The binder covers a surface of a bacterial DUF6431 domain-containing protein built around an exposed strand near the target's N-terminus, with loops and helices lying alongside. The binder is a 63-residue minibinder with a short strand followed by three helices. All structures and effects on binding described here come from computer prediction, not from measurement.

Target sequence: MITVETENYNLISQDFYDKTVLSLDLSLIPCSCGHAGCLIWHGSYTRKIILEDCVLSLRIARVRCRNCGCTHALLLSSIVPYSQIPLTIHVSVARCCENGDPLCSVLSRQTLLDENHISSLARSYRRHWRERLRALPACNASLGDLVRVCFAVFSRQFMQIKTTRNKLFLLPT

Starting binder sequence: QIIGIYTDATLRTIRRLKKKIEKKKKEGKKIDKKTKEELINTLRKRTTLSSSTAKIIIAIIIQ

Predicted complex (target, then binder):
């Protein structure tokens, strides 16, 4: 899994994804084997993302290391690995939990998400993320800061629980 | 606009720097401004992270 951090966390579309990914210089991106210049394009797969008014079928590119044979999906930082729900919604739920605000406020502009989705996110946040994030200094003022903290401290995207090998791992305590 | 790229190699580099910082703290050494700048430069040189992203990450792991 390779995560590309962008400035715009609210824009999720195939066009924006394609423009961002096409701008990458694969030769500058190191593989897990420690070599650079070994990544080549290696197909794609589709992930469904639940937007306000539609389900986007997002085509996600993969790359392969010619040296070790490992494949990697290229994800934007606006997406949580193994989730159909955008990062901005995960963060809105977490903020409601921390502020004591009603979770239903997250749904104000949503036509496809319901209370079951939001409750599930709140439960996951409280179970796996809340205490770990509360132990850190106040460094999540923006989505970018939150993403950076999560990668620096937890080696994964905010609200990510699974790894790229399709095995379930809980966050370390 | 691309701010940074997080790969397994990038995450390993961050963990190595975190261990180095923890070792200095365990030895009672203070992380001074010069050492902080050297860590930021090391992270930038070994990864595709921007200068601003590298500064934020080093500030987090120094704490």
């Amino acid at each position: 899994m390779i995560t590309v951090e962008t400035e715009n966390y609210n824009l999720i579309s195939q066009d924006f994804y394609d423009k961002t990914v096409l701008s990458l210089d694969l030769s500058l991106i190191p593989c897990s084997c420690g070599h650079a210049g070994c990544l080549i394009w290696h197909g794609s797969y589709t992930r469904k993302i639940i937007l306000e008014d539609c389900v986007l079928s997002l085509r996600i590119a993969r790359v392969r290391c010619r040296n070790c044979g490992c494949t990697h999906a290229l994800l934007l930082s606006s997406i949580v690995p193994y989730s159909q729900i955008p990062l901005t919604i995960h963060v809105s739920v977490a903020r409601c939990c921390e502020n004591g605000d009603p979770l239903c406020s997250v749904l104000s502009r949503q036509t496809l998400l319901d209370e079951n989705h939001i409750s599930s996110l709140a439960r996951s946040y409280r179970r796996h993320w809340r205490e770990r994030l509360r132990a850190l200094p106040a460094c999540n003022a923006s989505l970018g800061d939150l993403v950076r903290v999560c990668f620096a401290v937890f080696s994964r995207q905010f609200m990510q629980i699974k790894t790229t090998r399709n095995k379930l791992f809980l966050l370390p305590t | 606009q691309i701010i940074g790229i997080y790969t397994d190699a990038t995450l390993r580099t961050i963990r190595r720097l975190k261990k180095k910082i923890e070792k200095k703290k365990k030895e009672g050494k203070k992380i001074d401004k010069k050492t902080k700048e050297e860590l930021i430069n090391t992270l930038r040189k070994r990864t595709t992270l921007s200068s601003s992203t590298a500064k934020i990450i080093i500030a987090i792991i120094i704490q």

At the start, the two strands pair through backbone hydrogen bonds: binder Gln1 with target Glu7, binder Ile3 and Gly4 with target Glu5, and binder Tyr6 with target Thr3. The binder's first helix begins against target Pro30 and Ser32. Each design below edits the parent sequence, meaning the best binder up to that point, and edited positions always belong to the binder.

## Design 1: Ile3→Ala + Thr7→Lys

Ile3 lies across target Glu5, Thr6 and Glu7, while Thr7 rests against target Ile2. Computed binding goes down sharply. The binder cannot be placed reliably, so its new contacts are unknown. Both edits remove β-branched side chains, which favor an extended backbone, and this may undermine the strand pairing.

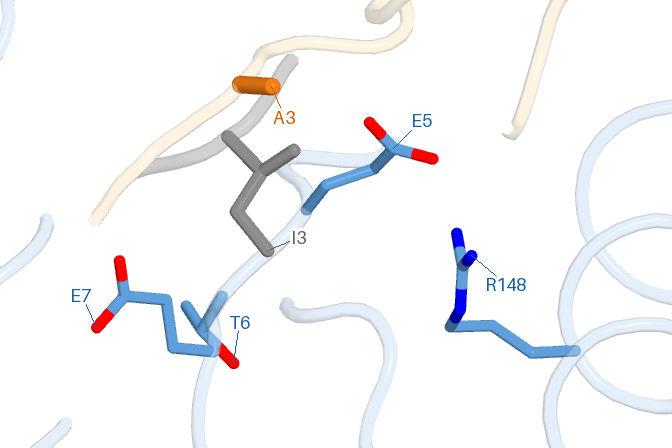
Ile3→Ala is shown with the old side chain in gray, the new one in orange, and target Glu5, Thr6, Glu7 and Arg148 in blue. In every panel, a dashed line is a polar contact in that particular model; the text follows the consensus of the predictions, so the two can differ.

## Design 2: Gly4→Ile + Tyr6→Met

Both residues pair with the target strand, and Tyr6 also leans on target Thr3 and Glu5, forming a hydrogen bond to the latter. The design is expected to be a weaker binder. No dependable arrangement of the complex emerges. One possibility is that a bulky side chain fits poorly where glycine sat.

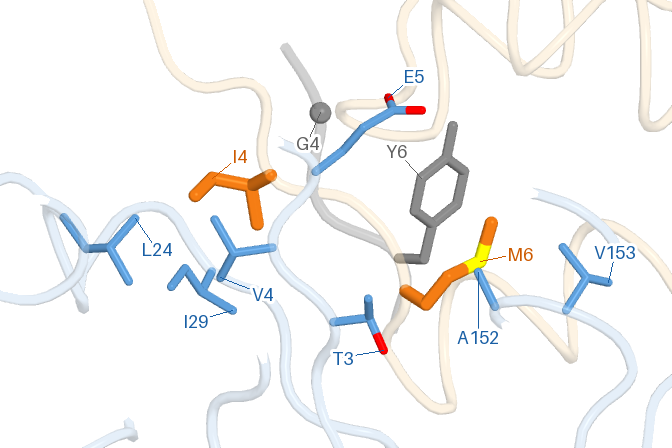
Gly4→Ile + Tyr6→Met is shown with target Thr3, Val4, Glu5, Leu24, Ile29, Ala152 and Val153.

## Design 3: Ile2→Met + Leu11→Val

Binder Ile2 nestles among target Val4, Thr20 and Leu24, whereas Leu11 has no lasting contact. The edits are predicted to be harmless but bring no gain, and are not kept. The binder shifts, Met2 loses the old contacts, and the backbone bonds of binder Gln1 and Ile3 disappear. New contacts from Val11 to target Ser155 and from binder Ile5 to target Val4 may compensate.

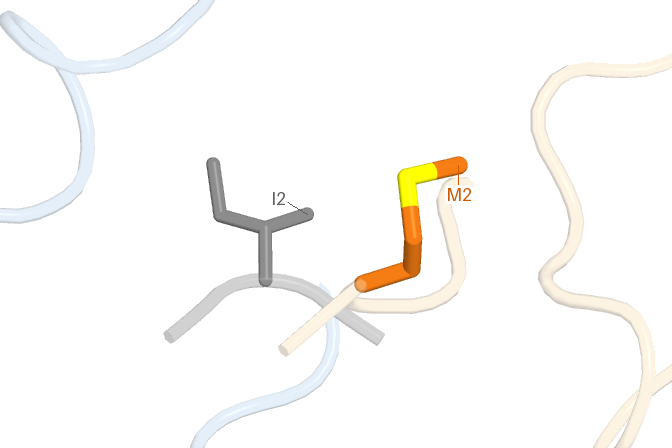
Ile2→Met is shown with the old binder laid onto the new pose and no target residue near enough to draw.

## Design 4: Tyr6→Ile + Ile60→Leu

Tyr6 sits against target Thr3 and Glu5, and Ile60, in the third helix, only grazes target Val149. This design comes out ahead in the prediction and becomes the parent sequence.

Ile6 keeps the backbone bond to target Thr3 and touches target Glu5 and Ala152, giving up tyrosine's hydrogen bond to Glu5. Leu60 settles against target Leu136 and Phe154, and binder Gln63 gains a hydrogen bond to the backbone of target Arg132. Isoleucine plausibly suits the strand while the third helix buries nonpolar surface on the target's helices, but the two contributions cannot be separated.

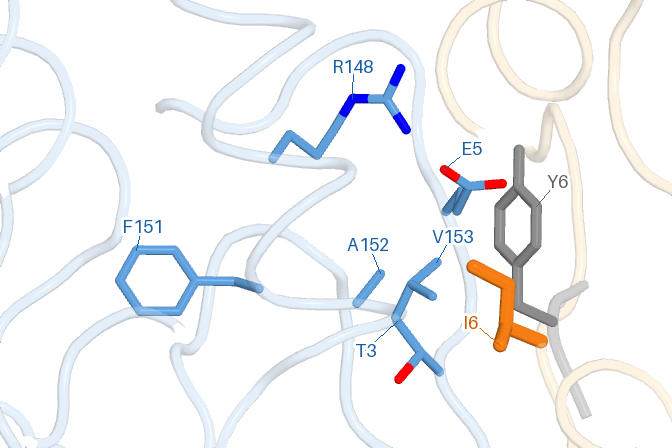
Tyr6→Ile is shown with target Thr3, Glu5, Arg148, Phe151, Ala152 and Val153.

## Design 5: Asp8→Asn + Leu60→Tyr

Asp8 contacts target Ser32, and Leu60 contacts target Leu136 and Phe154. The pair is predicted to be very harmful. The binder shifts, leaving Asn8 hardly touching Ser32 and Tyr60 holding only Leu136. Binder Lys18 also loses target Leu171, and binder Gln63 loses its hydrogen bond. Tyrosine may be too large or too polar for this hydrophobic site.

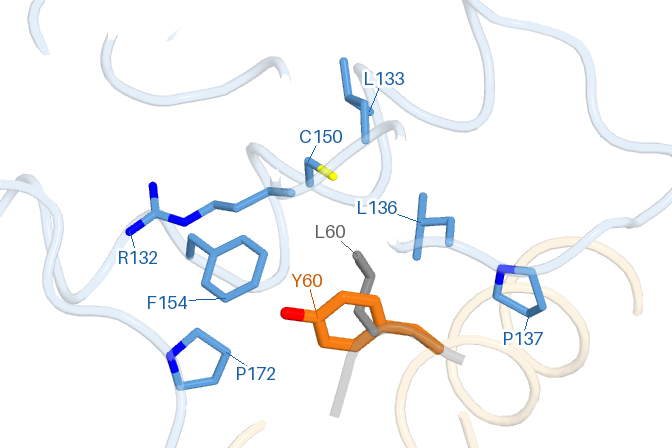
Leu60→Tyr is shown amid target residues including Arg132, Leu133, Leu136, Cys150 and Phe154.

## Design 6: Gly4→Thr + Leu60→Ile

Gly4 meets target Glu5 through the backbone, while Leu60 spans target Leu136 and Phe154. Computed binding goes down. Both new residues preserve those contacts, and Thr4 additionally presses against Glu5, although binder Ile6 loses target Ala152. The contacts explain little, but two setbacks involving position 4 suggest a preference for glycine.

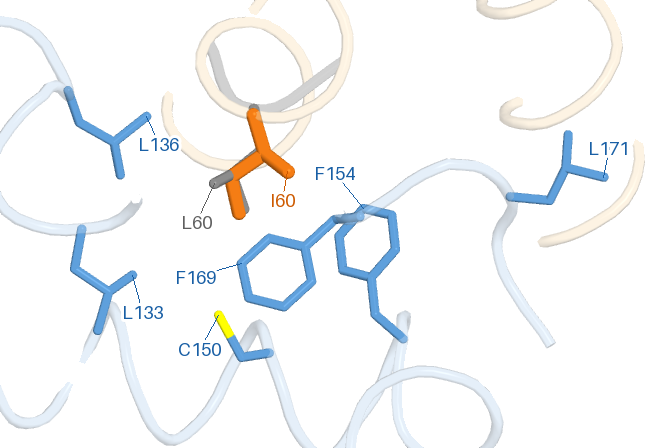
Leu60→Ile is shown with target Leu133, Leu136, Cys150, Phe154, Phe169 and Leu171.

## Design 7: Thr7→Val + Arg12→Ser

Thr7 touches target Ile2, and Arg12 lies against target Ser32 and hydrogen-bonds to its backbone. The design falls far behind in the prediction, with no trustworthy placement on the target. Valine resembles threonine in shape but lacks its hydroxyl, which could matter for capping the helix that follows. Serine, for its part, lacks arginine's reach.

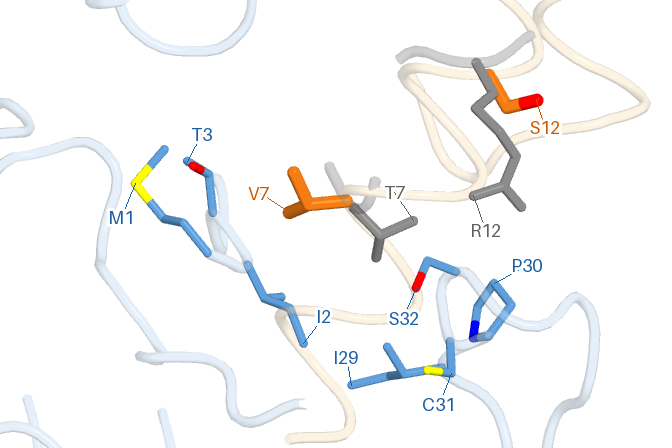
Thr7→Val + Arg12→Ser is laid onto the parent's pose, beside target Met1 to Thr3 and Ile29 to Ser32.

## Design 8: Ile14→Phe + Lys18→Ser

In the first helix, Ile14 rests on target Val153 and Lys18 on target Leu171. A much weaker binder is expected. Phe14 still meets Val153, but Ser18 only brushes target Pro172, and binder Leu60 loses target Phe154. The aromatic ring may disturb neighboring packing, while serine removes the long carbon chain that lysine can lay against a leucine.

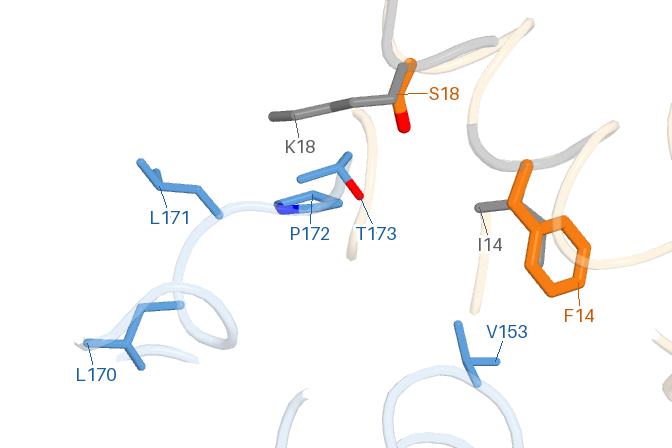
Ile14→Phe + Lys18→Ser is shown with target Val153 and Leu170 to Thr173.

## Design 9: Arg12→Thr + Gln63→Lys

Arg12 and Gln63 hydrogen-bond to the target backbone at Ser32 and Arg132, respectively, and Gln63 also touches target Leu136. Computed binding is essentially unchanged, so the parent sequence stays. Thr12 makes no persistent contact, and Lys63 lies against target Ala135. Binder Ile6 and Lys18 also lose target Ala152 and Leu171. Both hydrogen bonds appear dispensable, perhaps because water readily replaces them.

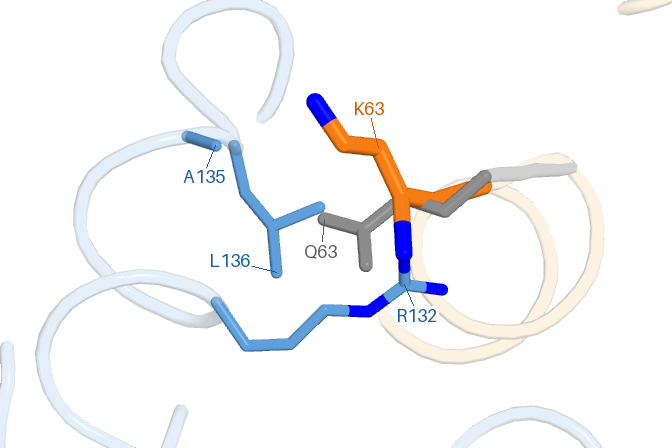
Gln63→Lys is shown with target Arg132, Ala135 and Leu136.

## Design 10: Glu22→Gly + Lys36→Glu

Glu22 has no stable contact with the target, and Lys36 just reaches target Pro137. These edits are predicted to be harmful. Neither new residue engages the target. Binder Ala9 gains contact with target Pro30, but contacts with target Ala152, Phe154 and Leu171 are lost. The effect is probably indirect: glycine can loosen a helix, and a charge reversal can alter interactions within the binder.

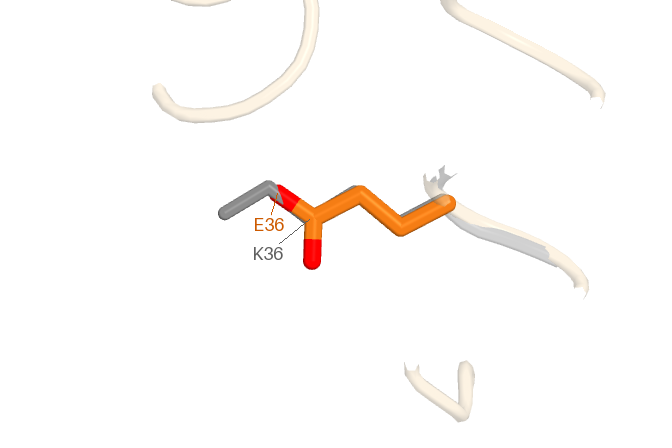
Lys36→Glu is shown with the old binder laid onto the new pose and no target residue close enough to appear.

## Design 11: Ile6→Met + Leu60→Val

The side chain of Ile6 touches target Glu5 and Ala152, and that of Leu60 touches target Leu136 and Phe154. The design comes out behind in the prediction. Met6 keeps its backbone bond but trades Glu5 for target Val153, while Val60 trades Leu136 for target Arg132. Binder Gln63 loses its hydrogen bond, though new ones link binder Lys36 and Thr53 to target Ala138 and Glu5. These gains may not offset a more flexible side chain on the strand and a shorter one at position 60.

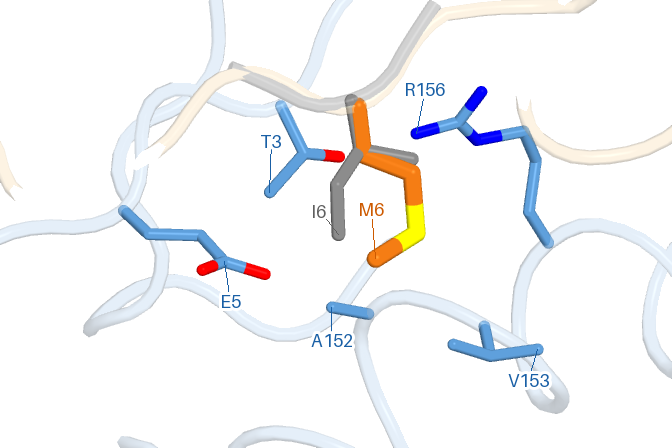
Ile6→Met is shown with target Thr3, Glu5, Ala152, Val153 and Arg156.

## Design 12: Ala9→Lys + Arg15→Gln

Ala9 and Arg15 make only glancing contact, with target Pro30 and Leu168 respectively. Computed binding drops steeply. Lys9 now sits against Pro30 and Gln15 hydrogen-bonds to target Ser155, while binder Lys18 loses target Leu171. These modest changes do not explain so large a fall.

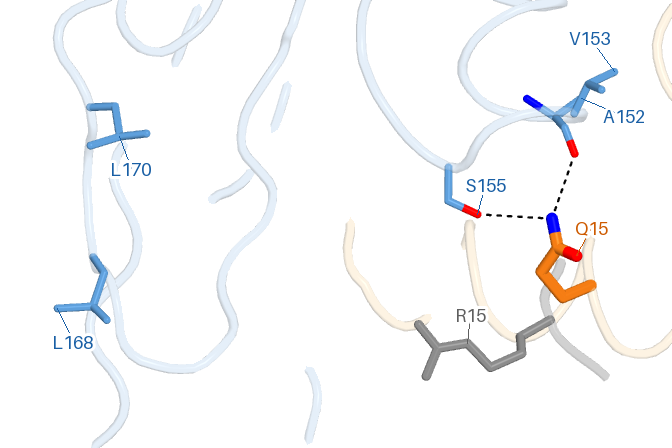
Arg15→Gln is shown with target Ala152, Val153, Ser155, Leu168 and Leu170.

## Design 13: Arg12→Ser + Gln63→Met

In the parent sequence, these residues bond to the backbone of target Ser32 and Arg132. The design comes out level in the prediction and is not adopted. Ser12 leaves the interface, Met63 lies on target Arg132 and Leu136 without the hydrogen bond, and binder Ile6 loses target Ala152. Because Ser12 is tolerated here, Thr7→Val becomes the likelier cause of the loss in design 7.

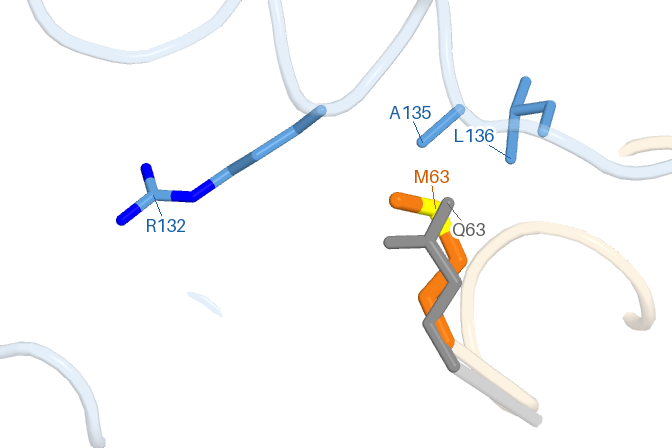
Gln63→Met is shown with target Arg132, Ala135 and Leu136.

## Design 14: Thr7→Met + Leu60→Pro

Thr7 adjoins target Ile2, and Leu60 covers target Leu136 and Phe154. The combination is predicted to be highly harmful, and the binder's position becomes uncertain. Proline lacks the backbone amide hydrogen that a helix needs, and methionine cannot cap a helix as threonine can, so either edit could distort the binder.

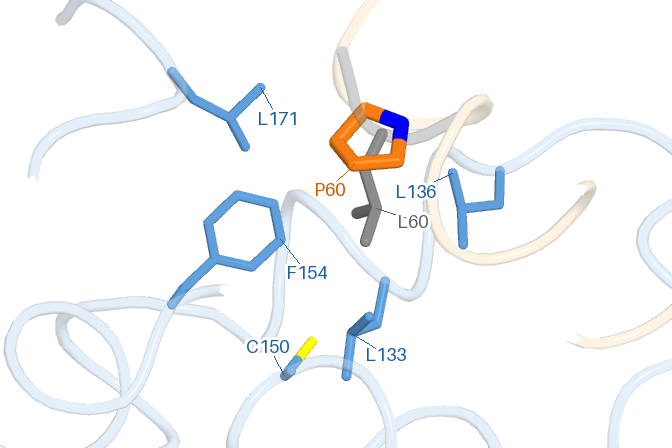
Leu60→Pro is laid onto the parent's pose, with target Leu133, Leu136, Cys150, Phe154 and Leu171.

## Design 15: Ile5→Glu + Leu11→Ile

Ile5 and Leu11 make hydrophobic contacts with target Ile29 and Val153, respectively. This design is expected to be a far weaker binder. It docks differently, with Glu5 of the binder making no steady contact and Ile11 meeting target Ala135 and Phe154. Burying a carboxylate beside Ile29 would be costly, which may drive the rearrangement.

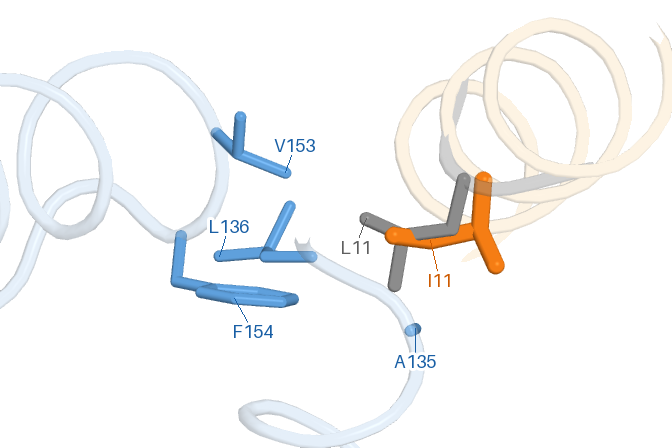
Leu11→Ile is shown with the old binder laid onto the new pose, beside target Ala135, Leu136, Val153 and Phe154.

## Design 16: Ile5→Met + Ile56→His

Ile5 touches target Ile29, while Ile56 fits among target Ala141, Asp145, Leu146 and Val149. In the prediction, the design comes out far behind. Met5 keeps Ile29 and adds target Val4, but His56 retains only Val149. Binder Ile6, Ile57 and Leu60 lose target Glu5, Val149 and Phe154, respectively. A polar ring probably fits this largely nonpolar site poorly and loosens the third helix's hold, though Met5 may contribute.

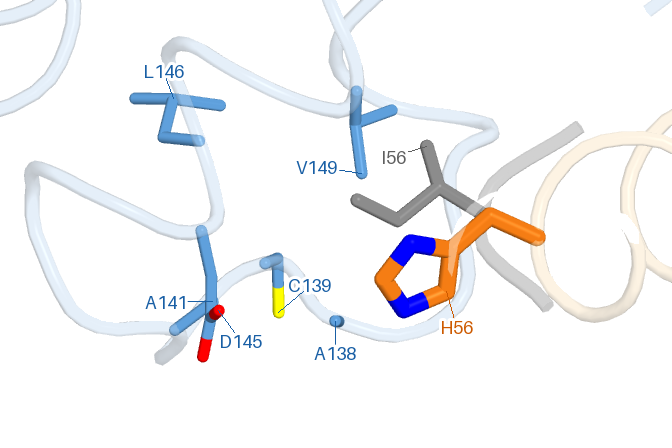
Ile56→His is shown with target Ala138, Cys139, Ala141, Asp145, Leu146 and Val149.

## Design 17: Lys18→Arg + Leu60→Ile

Lys18 runs along target Leu171, and Leu60 meets target Leu136 and Phe154. Computed binding holds about steady, and the parent sequence is retained. Arg18 skims target Leu168 and Phe169, while Ile60 keeps both of leucine's partners and adds target Leu170. Position 60 seems to accept either isomer, which points toward Gly4→Thr as the liability in design 6.

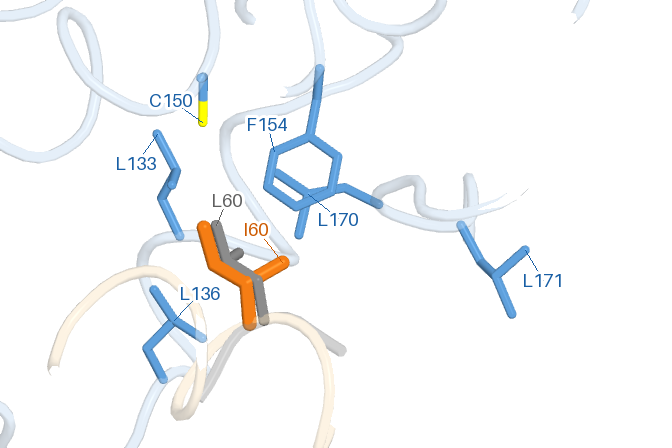
Leu60→Ile is shown with target Leu133, Leu136, Cys150, Phe154, Leu170 and Leu171.

## Design 18: Ile6→Leu + Ile14→Phe

Ile6 lies against target Glu5 and Ala152, and Ile14 against target Val153. The edits are predicted to be strongly harmful. Contacts nevertheless expand: Leu6 adds packing with target Thr3 and Val153, and Phe14 adds target Leu171. The contacts alone therefore do not account for the loss. Phe14 also appears in design 8, so strain from its bulk is plausible, although it is never tested alone.

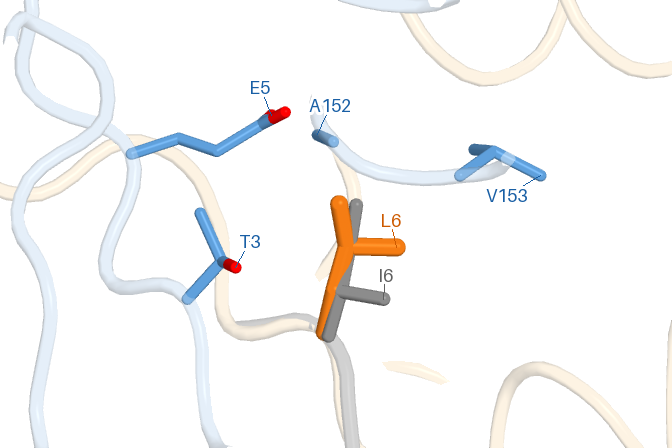
Ile6→Leu is shown with target Thr3, Glu5, Ala152 and Val153.

## Design 19: Asp8→Lys + Ala9→Gln

At the start of the first helix, Asp8 rests on target Ser32 and Ala9 lightly touches target Pro30. Computed binding goes up, and both edits are kept. Lys8 maintains the Ser32 contact, and Gln9 brushes target Pro30, Cys31, Ser32 and Gly34. Binder Ile6 and Leu11 lose target Ala152 and Val153. Longer polar side chains or the altered charge may suit this loop, but the contacts offer no clear explanation and neither edit is isolated.

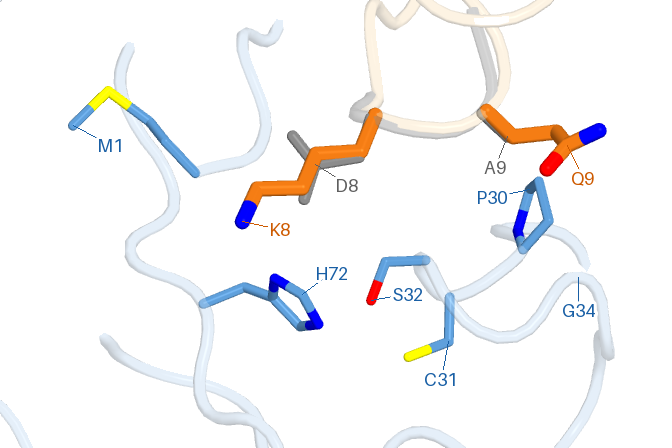
Asp8→Lys + Ala9→Gln is shown with target Met1, Pro30, Cys31, Ser32, Gly34 and His72.

## Final design and target preferences

Design 19 is the best overall. It carries Tyr6→Ile + Asp8→Lys + Ala9→Gln + Ile60→Leu and is expected to be a much stronger binder than the starting sequence.

Final binder sequence: QIIGIITKQTLRTIRRLKKKIEKKKKEGKKIDKKTKEELINTLRKRTTLSSSTAKIIIALIIQ

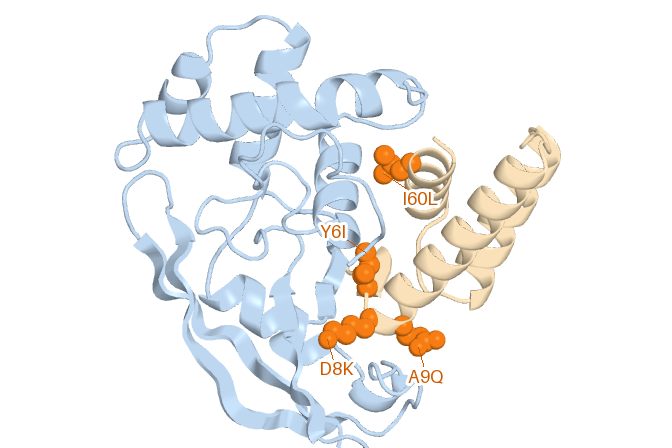
The final complex is shown with the target in pale blue, the binder in pale orange, and side chains that differ from the start as orange spheres.

The predictions favor a binder that pairs its backbone with target Thr3, Glu5 and Glu7 while covering the neighboring hydrophobic surface. Because all edits come in pairs, preferences at single positions are inferences. Along the binder strand, the favored pattern is isoleucine at positions 3 and 6, glycine at 4, and a nonpolar residue at 5 facing target Ile29, followed by threonine at 7.

On the third helix, the predictions favor medium-sized aliphatic side chains: Ile56 against target Leu146 and Val149, Ile57 against target Val149 and Val153, and leucine or isoleucine at 60 against target Leu136 and Phe154. The first helix does best with Lys8 and Gln9 together near target Ser32, and with Ile14, Arg15 and Lys18 beside target Leu171 and Pro172. Binder positions 12 and 63 tolerate losing their hydrogen bonds.

The predictions argue against a charge at binder position 5, replacement of Gly4 or Thr7, an aromatic ring at 14 or 56, and tyrosine, valine or proline at 60. They also disfavor glycine or proline within the helices where tried. Extra contacts alone are a poor guide to computed binding, which appears to depend more on side chains that fit both the target surface and the binder's own fold.